An arginine at the end of a helix stood out in the target, an HTH LysR-type domain-containing protein from Streptomyces: both CDR1 and CDR2 of the starting nanobody reached it with backbone hydrogen bonds. All structures and binding effects described here were computed, and none was measured in a laboratory.

Target sequence: MELRQLTCFVTVAEELHFGRAAKRLHVVQPAVSQQVRNLERSLKVTLFERSTREVLLTEAGKELLPLARAVLRSVKMAEIVAARHTAQARTMPRTGGSPESLGRGE

Starting nanobody: QVQLVESGGGLVQPGGSLRLSCVDSRSSFSGKDKNWYRQAPGKERELVAALLFYGDTYYADSVKGRFTISRDNAKNTVYLQMRDLKPEDTAVYYCNLRDGLGGRDTPWGQGTQVTVSS

Predicted complex (target, then binder):
Amino acid sequence: MELRQLTCFVTVAEELHFGRAAKRLHVVQPAVSQQVRNLERSLKVTLFERSTREVLLTEAGKELLPLARAVLRSVKMAEIVAARHTAQARTMPRTGGSPESLGRGE
Amino acid sequence: QVQLVESGGGLVQPGGSLRLSCVDSRSSFSGKDKNWYRQAPGKERELVAALLFYGDTYYADSVKGRFTISRDNAKNTVYLQMRDLKPEDTAVYYCNLRDGLGGRDTPWGQGTQVTVSS
Repeated sequence: MELRQLTCFVTVAEELHFGRAAKRLHVVQPAVSQQVRNLERSLKVTLFERSTREVLLTEAGKELLPLARAVLRSVKMAEIVAARHTAQARTMPRTGGSPESLGRGE
Repeated sequence: QVQLVESGGGLVQPGGSLRLSCVDSRSSFSGKDKNWYRQAPGKERELVAALLFYGDTYYADSVKGRFTISRDNAKNTVYLQMRDLKPEDTAVYYCNLRDGLGGRDTPWGQGTQVTVSS
């Protein structure tokens, strides 16, 4: 189970649409779909019901969603704690070039 | 190089209110964590508030109950509503967006000055 998989799961759960989730994350839709399938495979559970007309959370998906959000919040809190202890967090960040972009929807 | 545009700062008396705005024209706005930082002269830049891409919020202890972060995805805008302002809130305020999939942060803009004078 990976943080990227949880991010994709939460985004699809909010959009109920893989294409909109991919746009929101600035990646191509197959990437989001694959991350969700990898999460489902890792947990041995189906999280979404898909049809030609709609995407819905399963009961397992509804139960996982608040837990996935809690994990992502804890990651943010860990990053905040770490930032307080680095020399770079104690000074104004330098104006820099763009870091290399990951794929994004839209 | 794309920069975020912060606005809404100004001079205000203690106890006053301001609403800061930050506009990002990029289409991935809704999928990013939105952050407000501030930096006072001679001090380190500190995170003041964050709005995580799925809607959860964080506030520094010094501003809890007084500041509220929000967003308008249609306008690609994040807001910081500041109430009950104090002299220690005097700083340049910067917004920053961070991709939850390990993408890049936006470059820092010029910020917006907030001055609270007693």

Numbering runs sequentially along each chain, without an antibody scheme. That arginine was the target's R24. Nearby, the binder's CDR2 lay against helical residues including V10, L72, R73 and I80, while CDR3 reached R4, T7 and L25. Each round mutated the binder and compared it with the best design so far, the incumbent.

Once S28->A, D56->Q, T57->L and Y58->R were introduced in round 1, the predicted interaction weakened. The variant could not be placed reliably on the target. In the incumbent, S28 of CDR1 had rested on the target's H26. In CDR2, D56 had formed a salt bridge with the target's R73, T57 had a backbone hydrogen bond to it, and Y58 covered M77 and I80. Removing an acid and adding a base near R73 may have hurt, but no mutation was isolated.

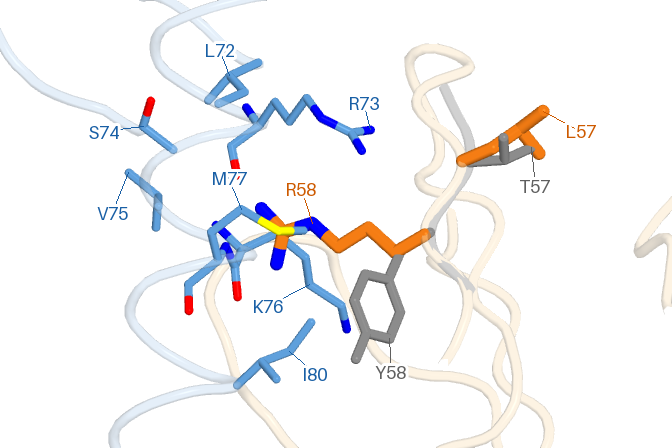
Y58->R and T57->L laid onto the earlier pose near R73, M77 and I80, with old side chains gray, new ones orange and target residues blue. Throughout, dashed lines are the polar contacts of just the one model drawn; the text goes by what most predictions agree on, which may be fewer bonds.

Round 2 changed the binder by A50->P, Y58->H, G100->A and L101->K, and predicted binding was impaired. No dependable pose emerged. A50 in CDR2 and G100 in CDR3 had only grazed the target, whereas Y58 and L101 had lain against it. Putting lysine at 101, near the target's nonpolar L25 and positive R4, was one plausible cost among several.

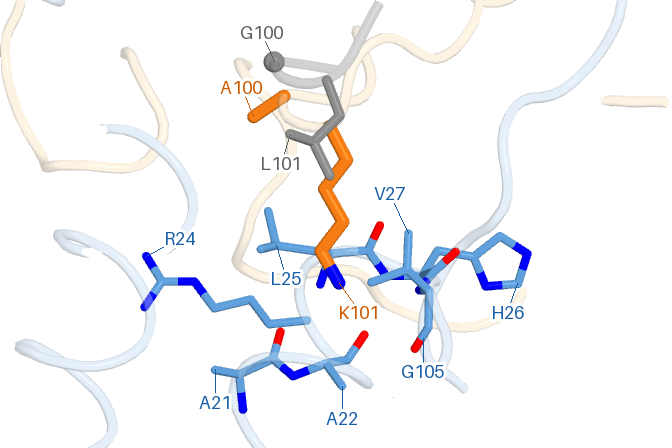
L101->K and G100->A laid onto the earlier pose near the target's R24, L25 and V27.

The D99->N variant was built from the incumbent in round 3 and was predicted to be neither stronger nor weaker. This CDR3 aspartate had only brushed the target's L25, and asparagine made no lasting contact as the pose shifted. The charge apparently contributed little, and the starting design remained the incumbent.

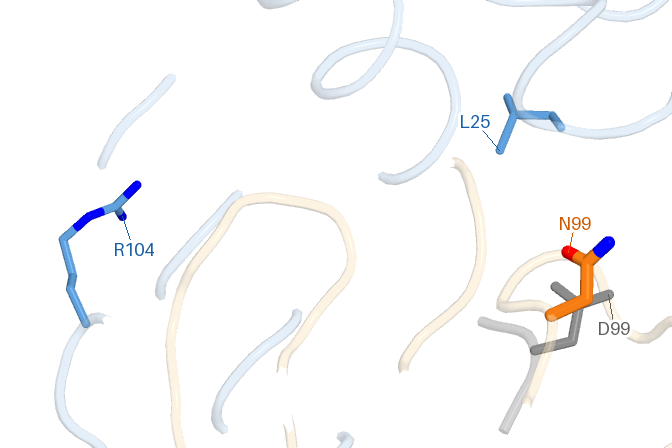
D99->N with the target's L25 and R104.

Round 4 tested G31->L in CDR1, and the computed verdict was an impaired binder. The glycine had made a backbone-to-backbone hydrogen bond with the target's R24, while the variant had no convincing pose. Such a close approach may leave little room for leucine, or require a backbone shape that glycine adopts more easily.

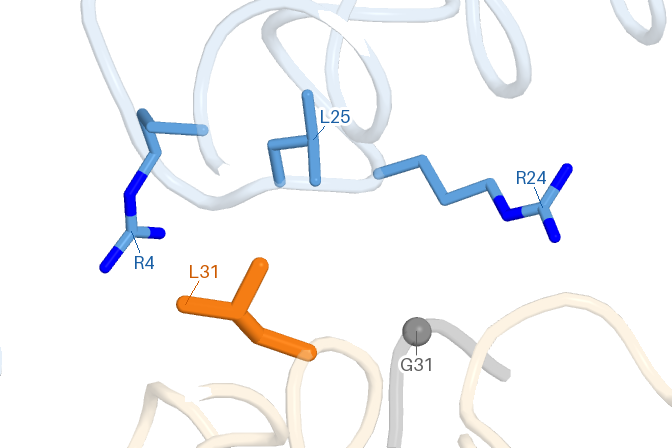
G31->L near the target's R4, R24 and L25.

The round 5 variant, with S27->N, N35->G, F53->I and G100->A, was expected to bind less strongly. Its placement was uncertain. The binder's S27 and G100 had made little or no contact, but N35 had hydrogen-bonded to the target's K76, and the F53 ring had nestled against T7, V10 and L72. Losing that amide or that ring could have explained the decline.

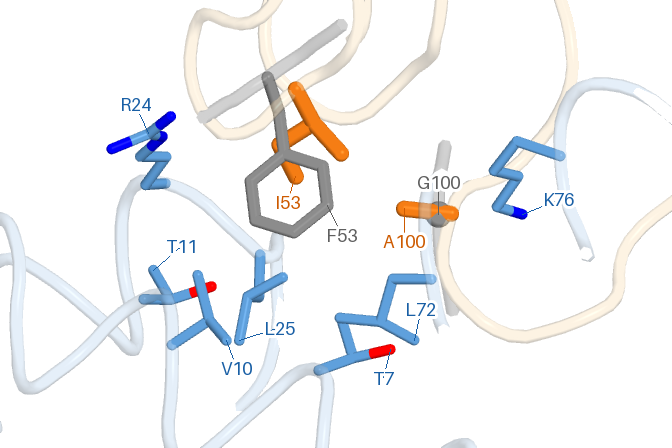
F53->I and G100->A near the target's T7, V10 and L72.

With Y54->D in round 6, predicted recognition of the target was poorer. The CDR2 tyrosine had lain against the target's V10, R69 and L72 and hydrogen-bonded to the backbone of R69 and R73. The variant found no reliable pose. Despite the neighboring arginines, a small charged group seemed a poor substitute for a ring covering nonpolar surface.

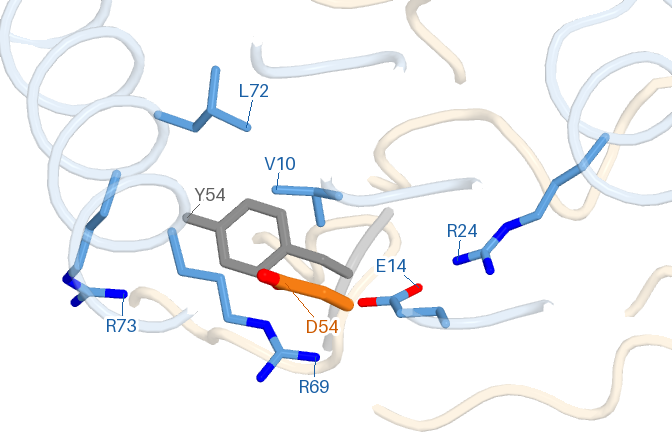
Y54->D laid onto the earlier pose near the target's V10, R69, L72 and R73.

Once G100->R was introduced in round 7, the predicted interaction strengthened greatly. Glycine had scarcely reached the target's T7. With a shift in pose, arginine formed a salt bridge with the target's E79. Its long, positive side chain likely helped by reaching an acid on this largely basic surface. The variant became the incumbent.

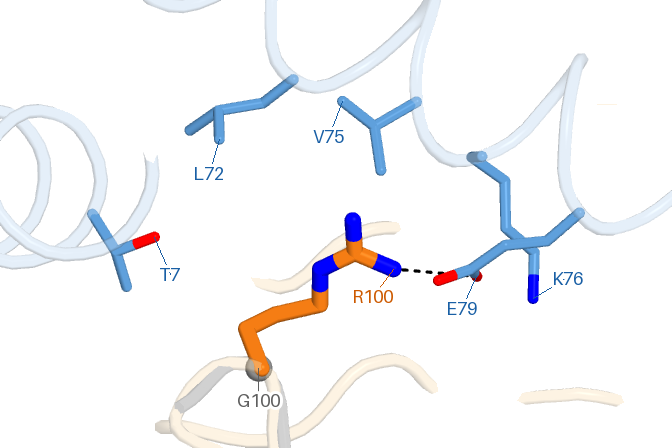
G100->R with the target's T7, K76 and E79.

Round 8 changed CDR3 by R98->Y, and a large enhancement of predicted binding followed. Both arginine and tyrosine only skimmed the target's E79, so direct contacts did not explain it. Elsewhere, the binder's L101 gained contact with the target's V27, and R100 came near the like-charged K76. The tyrosine may have settled the loop, and it was carried forward with R100.

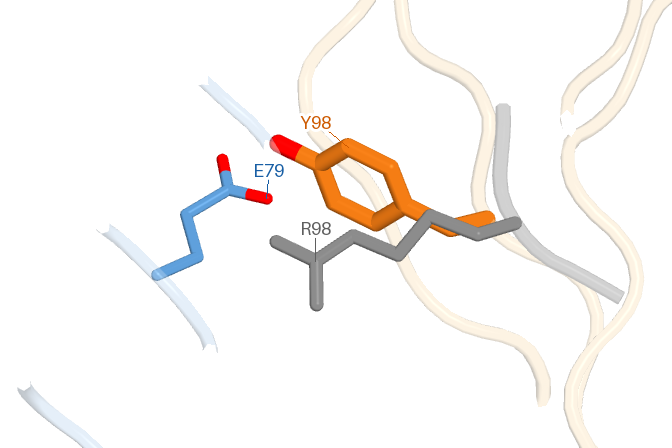
R98->Y beside the target's E79.

Built from that incumbent, the round 9 variant carried S28->D, S30->F, D56->E and R100->A and was predicted to be a far weaker binder. It yielded no trustworthy pose. The binder's S28 had contacted H26, S30 had grazed R24, and D56 had paired with R73. Alanine at 100 could not keep the bridge to the target's E79, a likely cost given round 7, though the other mutations may have contributed.

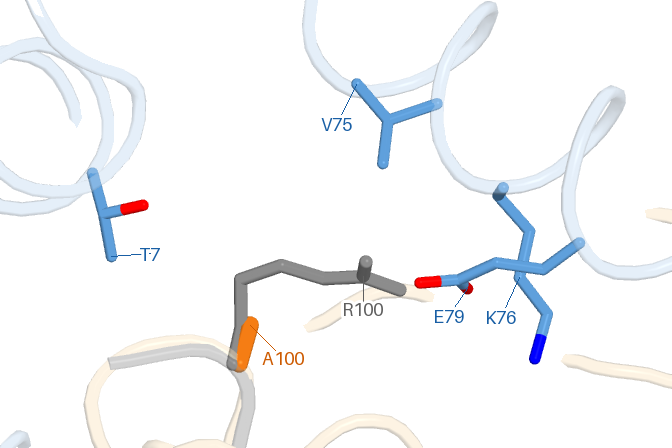
R100->A laid onto the earlier pose near the target's K76 and E79.

For G31->D, N35->D, Y58->W and L101->S in round 10, the computed verdict was a severely impaired binder. Its position on the target was unresolved. The mutations disturbed the binder's hydrogen-bonding residues opposite R24 and K76, and its cover over M77 and I80. Serine was also probably too small and polar to replace L101 against the target's R4, C8, L25 and V27. The blame could not be divided.

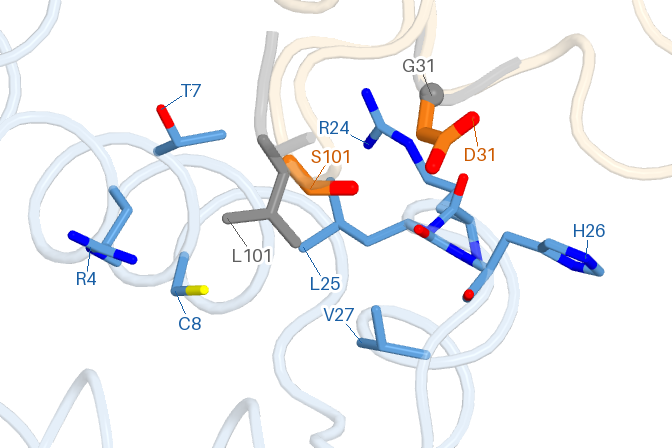
L101->S and G31->D laid onto the earlier pose near the target's C8, R24, L25 and V27.

The round 11 variant, with Y54->F, T57->V, L101->Y and P107->Q, was expected to bind more strongly. The binder's F54 kept the packing on V10, R69 and L72 without tyrosine's hydrogen bonds, and V57 retained the backbone bond to R73. Y101 covered the same target residues as leucine and restored the starting design's backbone bond to R4. Position 107 in CDR3 still made no steady contact. The pose shifted, bringing the binder's L52 against R73. No single mutation could be credited, and all four entered the incumbent.

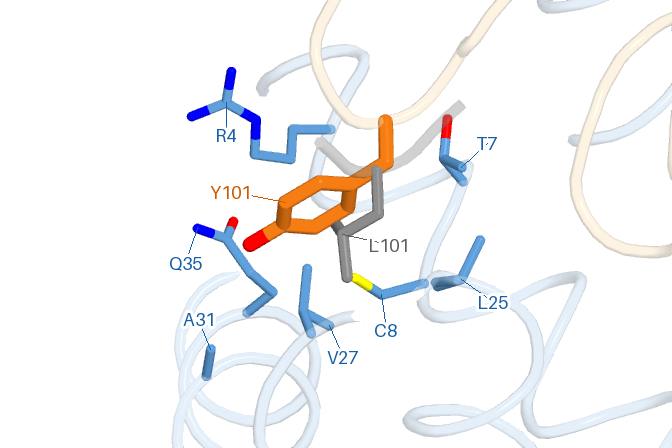
L101->Y among the target's R4, C8, L25 and V27.

With F54->L in round 12, predicted recognition was much poorer. Leucine still touched the target's V10 and L72 but lost R69. The pose moved, and the binder's neighboring F53 lost its own packing on V10 and L72. Being nonpolar was apparently insufficient: the broad ring at 54 seemed to hold both residues in place.

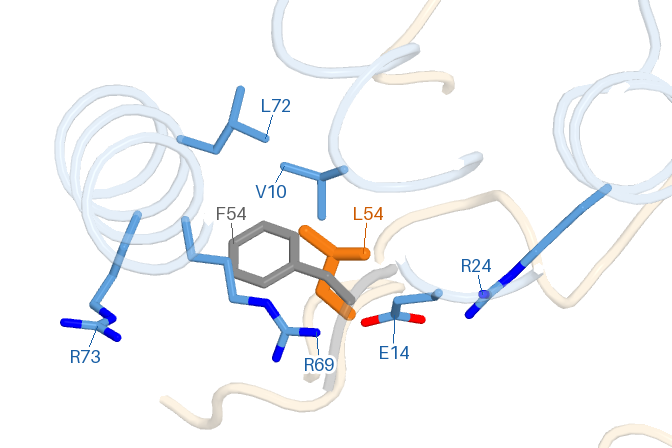
F54->L near the target's V10, R69 and L72.

Once S30->E was introduced in round 13, the predicted interaction persisted essentially unaltered. The CDR1 serine had hardly touched the target's R24. Glutamate lay against it but also approached the target's negative E15, so added contact and repulsion may have cancelled. The mutation was not kept.

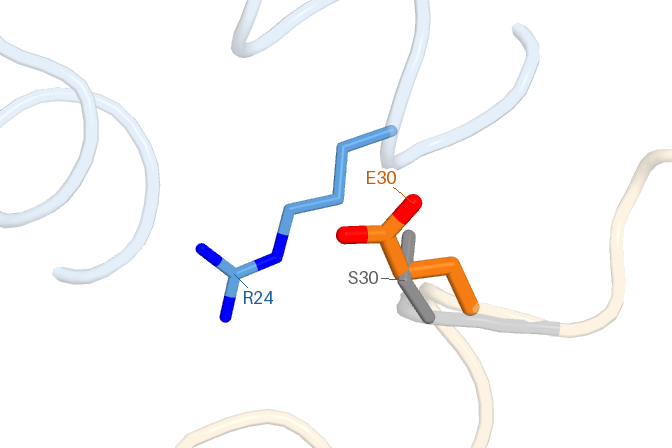
S30->E beside the target's R24.

Round 14 changed the binder by S28->W, S30->R, R100->S and Y101->G, and predicted binding fell sharply. No credible pose remained. CDR3 gave up both the arginine that bridged to the target's E79 and the ring over C8, L25 and V27. CDR1 meanwhile gained bulk beside H26 and a positive charge near R24. Any of these could have contributed.

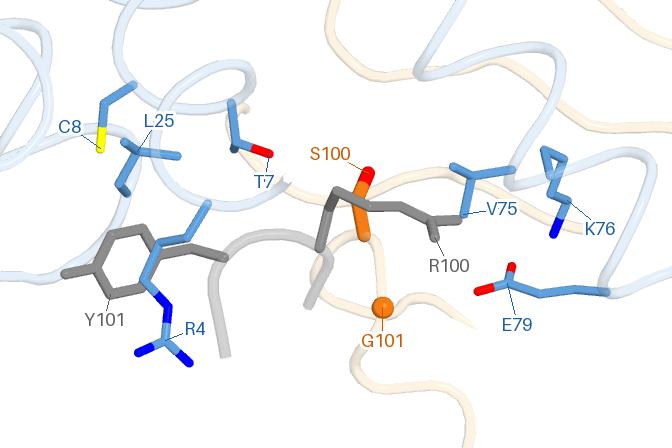
Y101->G and R100->S laid onto the earlier pose near the target's C8, L25 and E79.

The round 15 variant, built from the incumbent with S30->F, N35->S, Y101->V and G102->T, was predicted to be far weaker. The binder's F30 leaned on R24, S35 kept the hydrogen bond to K76, and S28 gained one to H26. However, V101 reached only the target's T7 and L25, losing R4, C8 and V27, and T102 lost glycine's faint contact with R4. In the shifted pose, the binder's Y58 also left I80. Reduced coverage at 101 was a plausible cause, though not an isolated one.

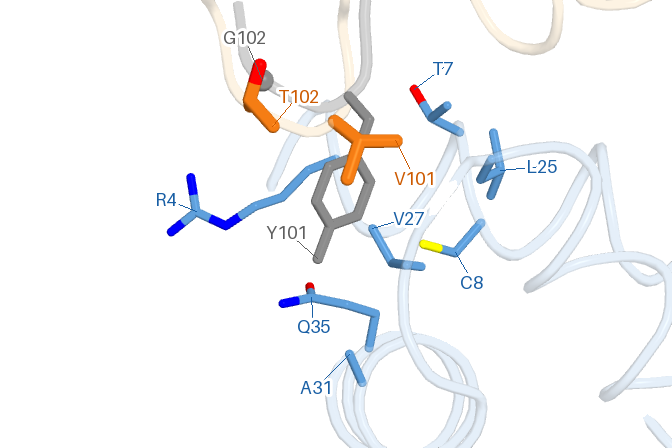
Y101->V and G102->T near the target's R4, T7, L25 and V27.

For Y58->W in round 16, the computed verdict was a roughly equivalent binder. The pose shifted, but tryptophan covered the target's M77 and I80 just as tyrosine had. Either ring seemed adequate, which suggested that this mutation was not the main problem in round 10. The incumbent kept its tyrosine.

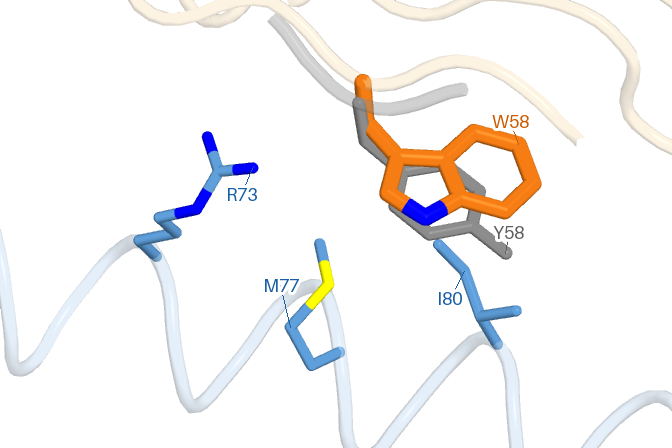
Y58->W near the target's M77 and I80.

The best design was therefore the round 11 variant, carrying Y54->F, T57->V, R98->Y, G100->R, L101->Y and P107->Q. It was predicted to bind far better than the start, with a confidently modelled interface.

Final nanobody: QVQLVESGGGLVQPGGSLRLSCVDSRSSFSGKDKNWYRQAPGKERELVAALLFFGDVYYADSVKGRFTISRDNAKNTVYLQMRDLKPEDTAVYYCNLYDRYGGRDTQWGQGTQVTVSS

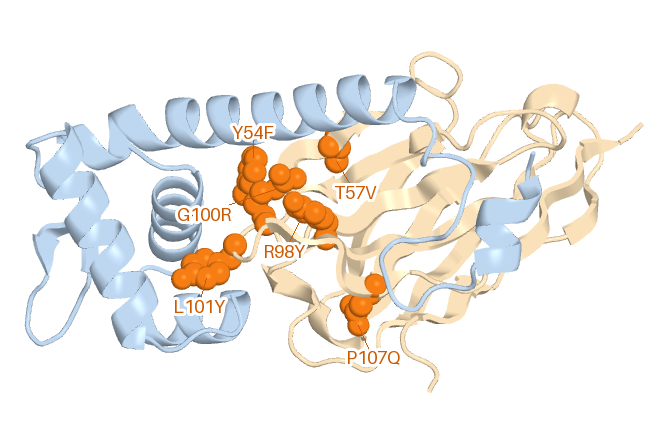
The final complex, with the target pale blue, the binder pale orange and side chains that differ from the start shown as orange spheres.

The predictions favored a binder with aromatic CDR2 residues: F53 and a ring at 54 over the target's V10 and L72, and tyrosine or tryptophan at 58 over M77 and I80. In CDR3 they favored arginine at 100 to pair with the target's E79, and tyrosine at 98 for reasons the contacts left unclear. A large, mostly nonpolar side chain appeared to suit 101, spanning the target's R4, C8, L25 and V27, although that position was never mutated alone. The binder's D56 and N35 supplied polar partners for R73 and K76, likewise untested singly. The clearest things to avoid were leucine or aspartate at 54 and leucine in place of G31. With less certainty, the predictions also argued against small or charged residues at 101 and against giving up the arginine at 100.